The target is the bacterial PolC-type DNA polymerase III.

Target sequence: MAVYIVFDVETPNRSNDRMSAIGISAIKDNKIVANYFSFVDPETHFDYFNTKLTGIDADKVKGAPNFAELWKKIEPIMSKGILVAHNAVFDMNVLRACLRDYGISWKPTAKYLCTVRIGRRVLPDMKHNLNVMCDHYGIALDHHQADSDSHACAEILLRYIESGIDVREYVKEYKL

Starting nanobody: EVQLVESGGGLVQAGGSLRLSCVASGITISTNVMAWYRQPPGNERDWVATIWDDVTFYADSVKGRFTVSRDNAKNTLYLQMNSLEPEDTATYYCWDATSNIWGQGTLVTVSS

The two are predicted to dock like this:
């Protein structure tokens, strides 16, 4: 069975080129087998809007690893399967920017899925933002908490699979 | 038959340490995805830690205090729990995610 690595990032400012938190929910054999969370020191400024939205400010990330330090710990899991996010191009863009800003060579492309794009195809008569999808499936959500958001996205993907959708048909390549 | 048997639970004072063991029989766990879960009294079962190949992951509430490991020669999964807090009080379960087998659990009580 395919391995899915569901992740969600929070950003410190509108540049969307650094992260202040990451949640990772790994799926193996159609089961969530890990729910990782870390604050990240973005090593840049925090905008008022982003702090208000995420609840994360400079004090919250004090003592947290920067992205380069964090990547050493998370790269082994991020490399185990197909990346997944809710509105995935946003999270993939942030990831790529962090890899490039810190001079990290990983791989030239990554396979990914977007749970929003799948939802638009298979549930066309509703909105597909995370809270609406969670309400539809009865999934608990503490929105804008990266670990809660990655876990909810993983549950949505599993519900697609359980309903008989071949999610592998929606895999796209992302140039890193 | 396939079994996972946890041991090492007990009563410990806050700040103390315990080492839980999960002995597997009827299967080899060396290449399996293995996890620890815990169920606080009257609550749902919560994920604690996972070992997948040589990669380990921890719930935020236990990060820096707990360590998951395995000894392939003994076919045993471990959870080293340091700096225990009353909130760590729970029944701890070993899970082989690959075969979807659960142990029966071992009770850990952390007193203040």
């Amino acid at each position: 069975m395919a391995v899915y690595i569901v992740f969600d990032v929070e950003t410190p400012n509108r540049s969307n080129d650094r992260m202040s938190a990451i949640g990772i929910s790994a799926i193996k054999d159609n089961k969530i087998v890990a729910n990782y969370f870390s604050f990240v020191d973005p090593e840049t400024h925090f905008d008022y809007f982003n702090t208000k939205l995420t609840g994360i400010d400079a004090d919250k990330v004090k003592g947290a690893p920067n992205f380069a330090e964090l990547w050493k710990k998370i790269e082994p899991i991020m490399s185990k399967g197909i990346l997944v996010a809710h509105n995935a191009v946003f999270d993939m863009n942030v990831l790529r920017a962090c890899l490039r800003d810190y001079g990290i060579s990983w791989k030239p492309t990554a396979k990914y899925l977007c749970t929003v794009r799948i939802g638009r195809r298979v549930l066309p008569d509703m909105k597909h933002n995370l809270n609406v999808m969670c309400d539809h499936y009865g999934i608990a959500l503490d929105h804008h908490q990266a670990d809660s958001d990655s876990h909810a996205c993983a549950e949505i993907l599993l519900r697609y699979i359980e309903s008989g959708i071949d999610v592998r048909e929606y895999v796209k390549e992302y140039k890193l | 038959e396939v079994q996972l048997v946890e041991s090492g639970g007990g009563l410990v004072q806050a700040g103390g340490s315990l080492r839980l063991s999960c002995v597997a029989s009827g299967i080899t766990i060396s290449t399996n995805v293995m996890a620890w879960y815990r169920q606080p009294p009257g609550n749902e079962r919560d994920w604690v830690a996972t070992i997948w190949d040589d990669v380990t992951f921890y719930a935020d509430s236990v990060k820096g205090r707990f360590t998951v490991s395995r000894d392939n020669a003994k076919n045993t999964l471990y959870l080293q729990m340091n700096s225990l807090e009353p909130e760590d009080t729970a029944t701890y379960y070993c899970w082989d995610a690959t075969s979807n087998i659960w142990g029966q659990g071992t009770l850990v009580t952390v007193s203040s």

All structures and changes in binding described here are computed, not measured.

What happens when valine 55 goes to alanine and phenylalanine 57 to leucine in the nanobody's CDR2, numbering each chain sequentially?

The pair is predicted to stabilize the complex, and this candidate becomes the incumbent. Ala55 still meets target Pro76, while Leu57 keeps target Ile77 and adds Tyr36. Binder Asp54 also gains a salt bridge to target Lys80. Smaller hydrophobic side chains may let the loop settle against the target helix, though neither substitution can be credited alone.

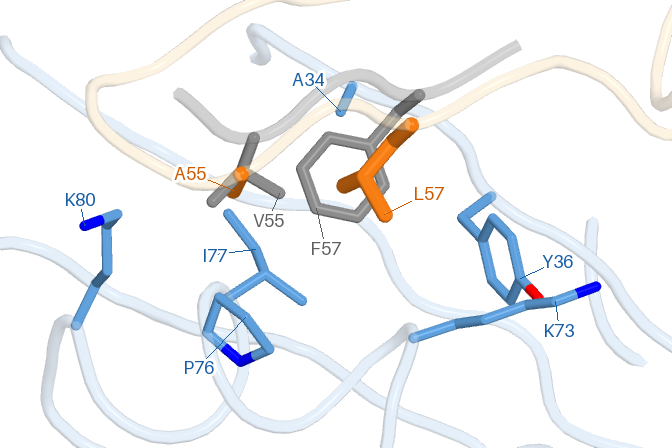
Valine 55 to alanine and phenylalanine 57 to leucine, with old side chains gray, new ones orange, and target residues including Tyr36, Pro76 and Ile77 blue. These views use one predicted model apiece and draw its polar contacts as dashes; the description keeps to bonds found in a majority of the models.

How does aspartate 54 to glycine, in CDR2, fare?

It underperforms badly in silico. The salt bridge to target Lys80 disappears, glycine makes no lasting contact, and the nanobody sits differently. The lost charge is a likely cause, although glycine may also loosen the loop.

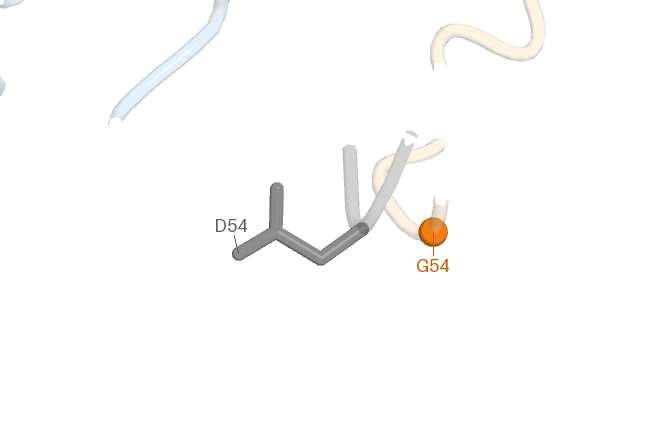
Aspartate 54 to glycine, with the old binder superimposed on the new pose.

What follows from leucine 57 to glycine and tyrosine 58 to arginine in CDR2, with asparagine 100 to arginine in CDR3?

The candidate is a far poorer predicted binder, with no reliable placement. In the incumbent, Leu57 lies against target Tyr36 and Ile77, Tyr58 grazes target Tyr36, and Asn100 meets target Lys31. Glycine presumably gives up hydrophobic contact, and Arg100 could repel the lysine.

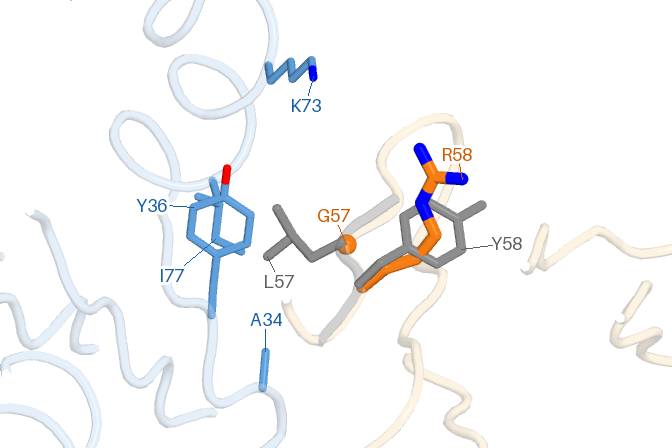
Leucine 57 to glycine and tyrosine 58 to arginine, overlaid on the earlier pose near target Tyr36 and Ile77.

What if CDR2 takes both tryptophan 52 to tyrosine and leucine 57 to tyrosine?

These substitutions are predicted to destabilize the complex greatly, leaving its arrangement uncertain. Trp52 spans target Val3, Lys28 and Val33 on the strands and Ile77 and Lys80 on the helix. Tyrosine may be too small to cover that patch, yet too bulky to replace Leu57.

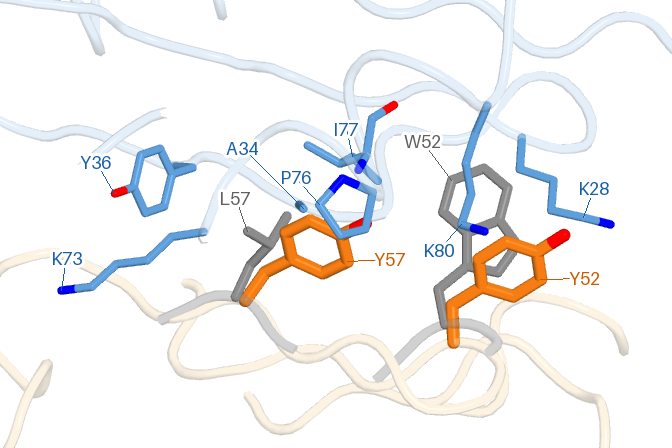
Tryptophan 52 to tyrosine and leucine 57 to tyrosine, overlaid on the earlier pose near target Lys28, Tyr36, Ile77 and Lys80.

How do valine 33 to isoleucine in CDR1 and threonine 98 to leucine in CDR3 compare with the incumbent?

They underperform by a wide margin in silico, and the candidate cannot be placed with confidence. Binder Val33 rests against target Lys28 and Val33, where an extra carbon might not fit. Thr98 only brushes target Asp29, a charged neighbor that leucine may suit poorly.

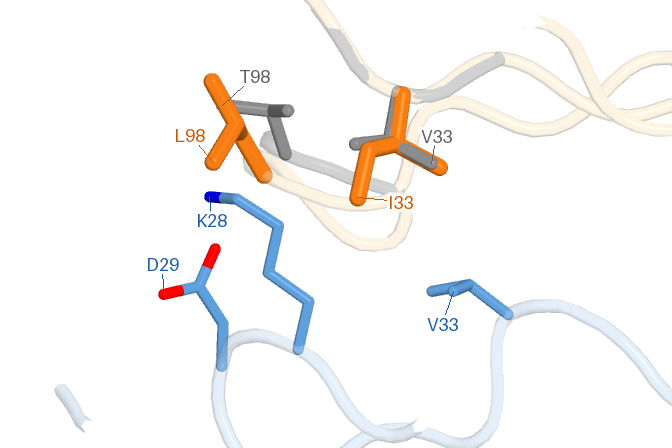
Valine 33 to isoleucine and threonine 98 to leucine, overlaid on the earlier pose near target Lys28, Asp29 and Val33.

What comes of alanine 55 to tyrosine and leucine 57 to valine in CDR2, plus threonine 98 to isoleucine in CDR3?

Predicted binding is much poorer, and no dependable pose emerges. Tyrosine could crowd target Pro76, which the small Ala55 touches, while valine may fall short of Leu57's partners, target Tyr36 and Ile77. Ile98 also removes a hydroxyl near target Asp29.

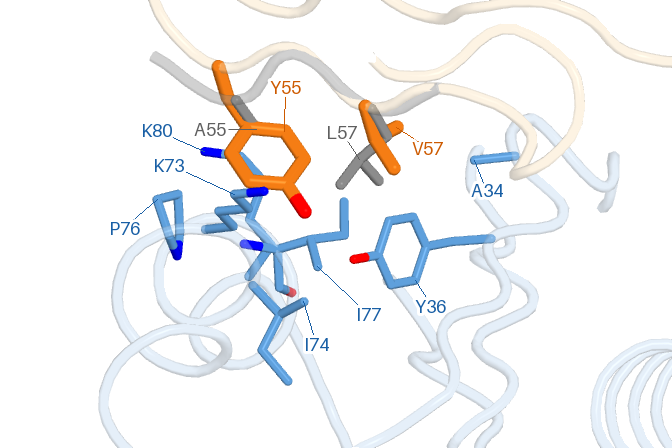
Alanine 55 to tyrosine and leucine 57 to valine, overlaid on the earlier pose near target Tyr36, Pro76 and Ile77.

What is the effect of asparagine 32 to aspartate in CDR1, with threonine 98 to aspartate and asparagine 100 to aspartate in CDR3?

This candidate outperforms the incumbent in silico and replaces it. Asp98 forms a salt bridge with target Lys28, despite lying near the like charge of target Asp29. Asp100 keeps the contact with target Lys31, and position 32 has no steady partner before or after. Acidic groups plausibly suit these lysine-bearing strands, but the three contributions cannot be separated.

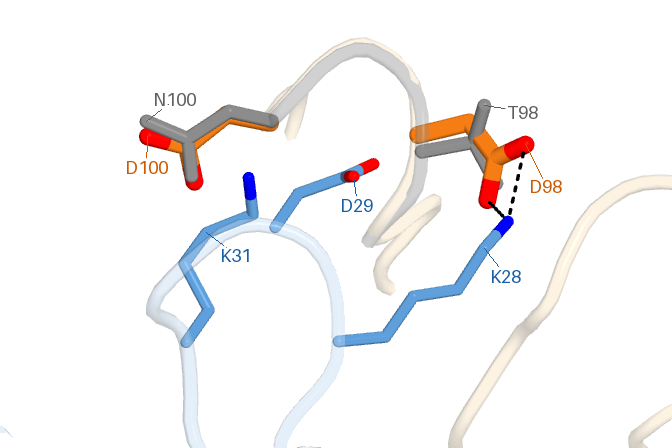
Threonine 98 to aspartate and asparagine 100 to aspartate, beside target Lys28, Asp29 and Lys31.

Where do threonine 50 to valine and aspartate 53 to glutamate in CDR2, with aspartate 100 to glutamine in CDR3, leave the design?

It becomes a much poorer predicted binder. Val50 touches target Ala34 but, lacking a hydroxyl, loses threonine's hydrogen bond to the backbone of target Val33. Glu53 preserves the salt bridge to target Lys80, whereas Gln100 hardly reaches target Lys31. Elsewhere, binder Asp60 leaves target Phe37, and binder Ala97 loses its backbone hydrogen bond to target Lys31. The missing hydrogen bonds may explain much of the decline.

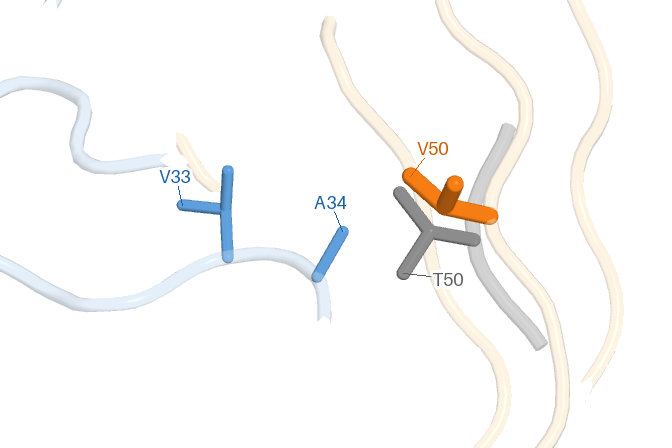
Threonine 50 to valine, beside target Val33 and Ala34.

What about threonine 50 to isoleucine, aspartate 53 to threonine and leucine 57 to aspartate, all in CDR2?

The set is predicted to destabilize the complex severely, and its geometry is unresolved. Isoleucine cannot supply Thr50's side-chain hydrogen bond, nor threonine Asp53's salt bridge. Asp57 would also put a charge against hydrophobic target Ile77, which is probably costly.

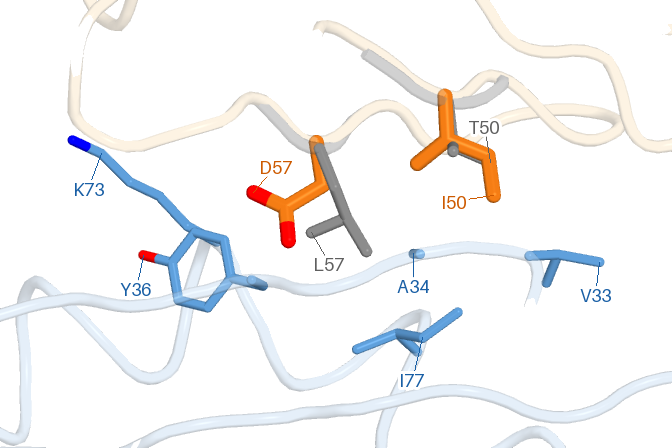
Threonine 50 to isoleucine and leucine 57 to aspartate, overlaid on the earlier pose near target Val33, Tyr36 and Ile77.

How does the design respond to serine 30 to threonine and threonine 31 to aspartate in CDR1?

Predicted binding is essentially unchanged, so the incumbent stays. Neither position engages the target steadily in either design, which probably explains the tolerance.

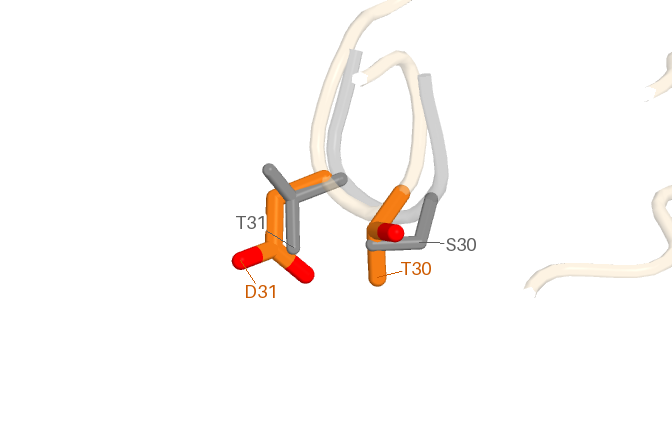
Serine 30 to threonine and threonine 31 to aspartate in the binder.

What results from aspartate 53 to asparagine and alanine 55 to tyrosine in CDR2, with aspartate 100 to serine in CDR3?

In silico, the candidate underperforms heavily and has no trustworthy placement. It removes negative charges beside target Lys80 and Lys31, and again puts a large ring near target Pro76. Both Tyr55 candidates are consistent with crowding, but neither isolates it.

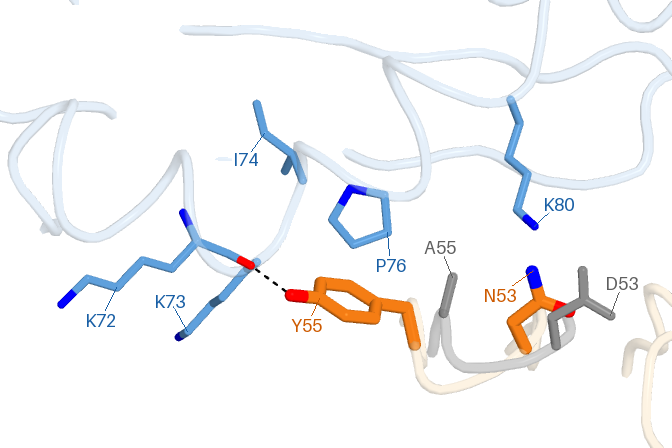
Aspartate 53 to asparagine and alanine 55 to tyrosine, with target Lys73, Pro76 and Lys80.

How does aspartate 53 to tyrosine in CDR2 fare alongside tryptophan 95 to methionine and alanine 97 to aspartate in CDR3?

A large destabilization is predicted, with no clear binding mode. Tyr53 cannot form the salt bridge to target Lys80, and methionine offers target Lys31 and Val33 less surface than Trp95. Asp97 might disturb the close approach that lets Ala97 make a backbone hydrogen bond to target Lys31.

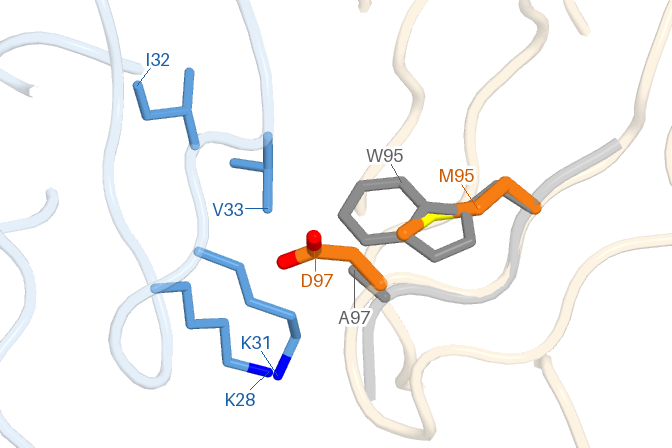
Tryptophan 95 to methionine and alanine 97 to aspartate, overlaid on the earlier pose near target Lys31 and Val33.

What do threonine 50 to aspartate and aspartate 53 to glycine do in CDR2?

They yield a far poorer predicted binder whose position is uncertain. Glycine forfeits the salt bridge to target Lys80. Asp50 may bury a charge where neutral threonine hydrogen-bonds to the backbone of target Val33.

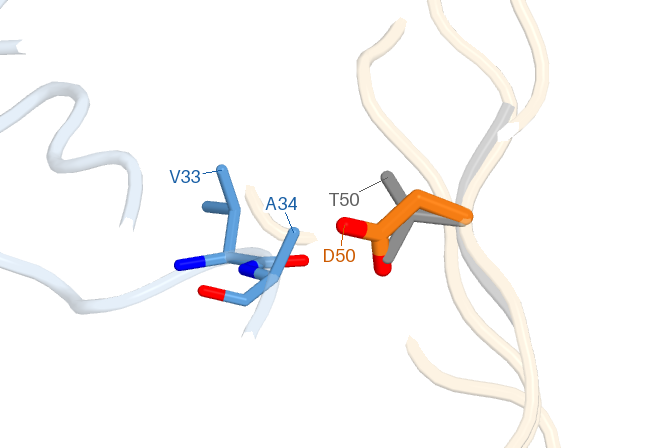
Threonine 50 to aspartate, overlaid on the earlier pose near target Val33 and Ala34.

What happens with threonine 56 to isoleucine in CDR2?

The candidate is a better predicted binder and becomes the incumbent. Neither side chain contacts the target steadily. Binder Asp98 is no longer close to the like charge of target Asp29, but that change involves another loop, and the contacts do not clearly explain the gain.

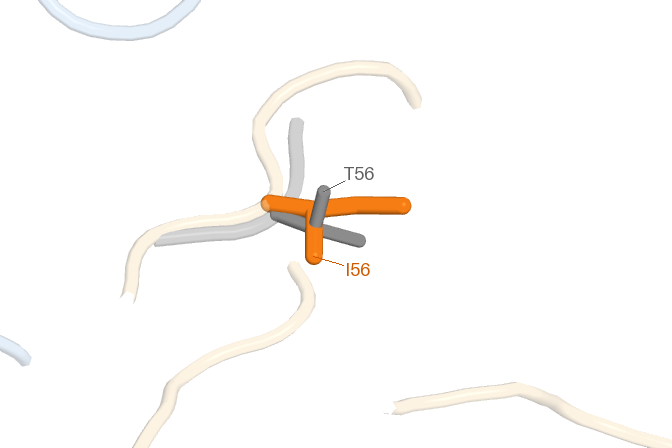
Threonine 56 to isoleucine in the binder.

How do alanine 35 to isoleucine in CDR1, alanine 55 to glycine in CDR2 and alanine 97 to aspartate in CDR3 perform together?

They underperform sharply in silico, without a credible pose. Ala35 lightly touches target Val33 and may have little room to grow. Glycine removes the methyl group lying against target Pro76 and Ile77, and Asp97 again may upset the backbone hydrogen bond to target Lys31.

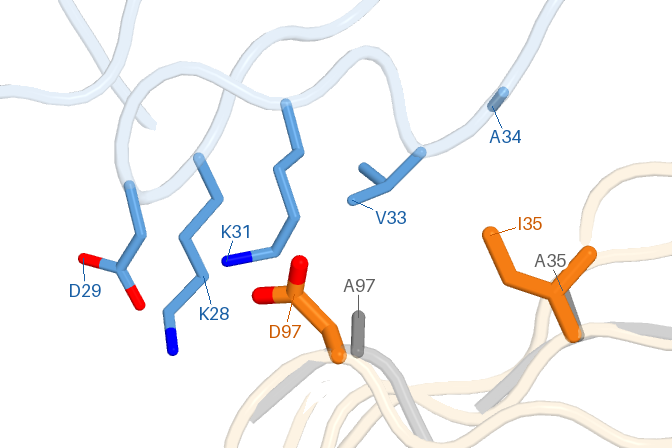
Alanine 35 to isoleucine and alanine 97 to aspartate, overlaid on the earlier pose near target Lys31 and Val33.

The best design carries Asp32, Ala55, Ile56, Leu57, Asp98 and Asp100. It is a far better predicted binder than the starting nanobody, with a confidently modelled interface.

Final sequence: EVQLVESGGGLVQAGGSLRLSCVASGITISTDVMAWYRQPPGNERDWVATIWDDAILYADSVKGRFTVSRDNAKNTLYLQMNSLEPEDTATYYCWDADSDIWGQGTLVTVSS

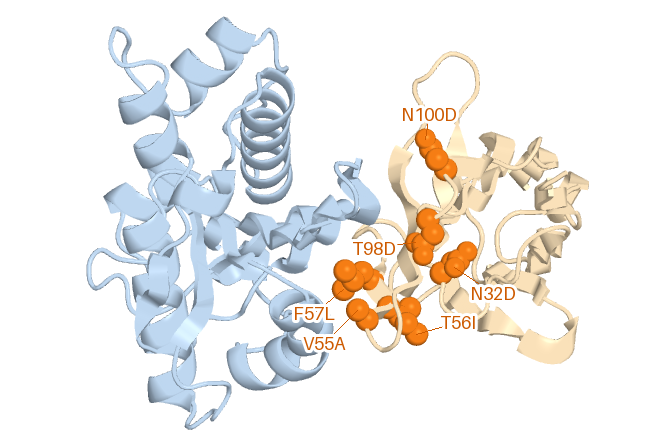
The final complex, with the target pale blue, the binder pale orange and the substituted side chains as orange spheres.

The predictions favor a hydrophobic center flanked by acidic residues. Binder Trp52 bridges the target's strands and helix, binder Val33, Trp47 and Trp95 cover the strands, and the modestly sized Ala55 and Leu57 fit against the helix. Thr50 supplies a hydroxyl for the target backbone, and the small Ala97 makes a backbone hydrogen bond. Around them, Asp53 and Asp54 pair with target Lys80, Asp98 pairs with target Lys28, and Asp100 rests against target Lys31. Isoleucine is favored over threonine at position 56 for reasons that remain unclear.

The predictions disfavor removing the acids near target Lys80, replacing Thr50, shrinking Trp52 or Trp95, enlarging binder residues 33, 35, 55 or 97, and making position 57 very small, charged or aromatic. Of these cautions, only the loss of Asp54 is tested alone; the rest are inferred from combined substitutions.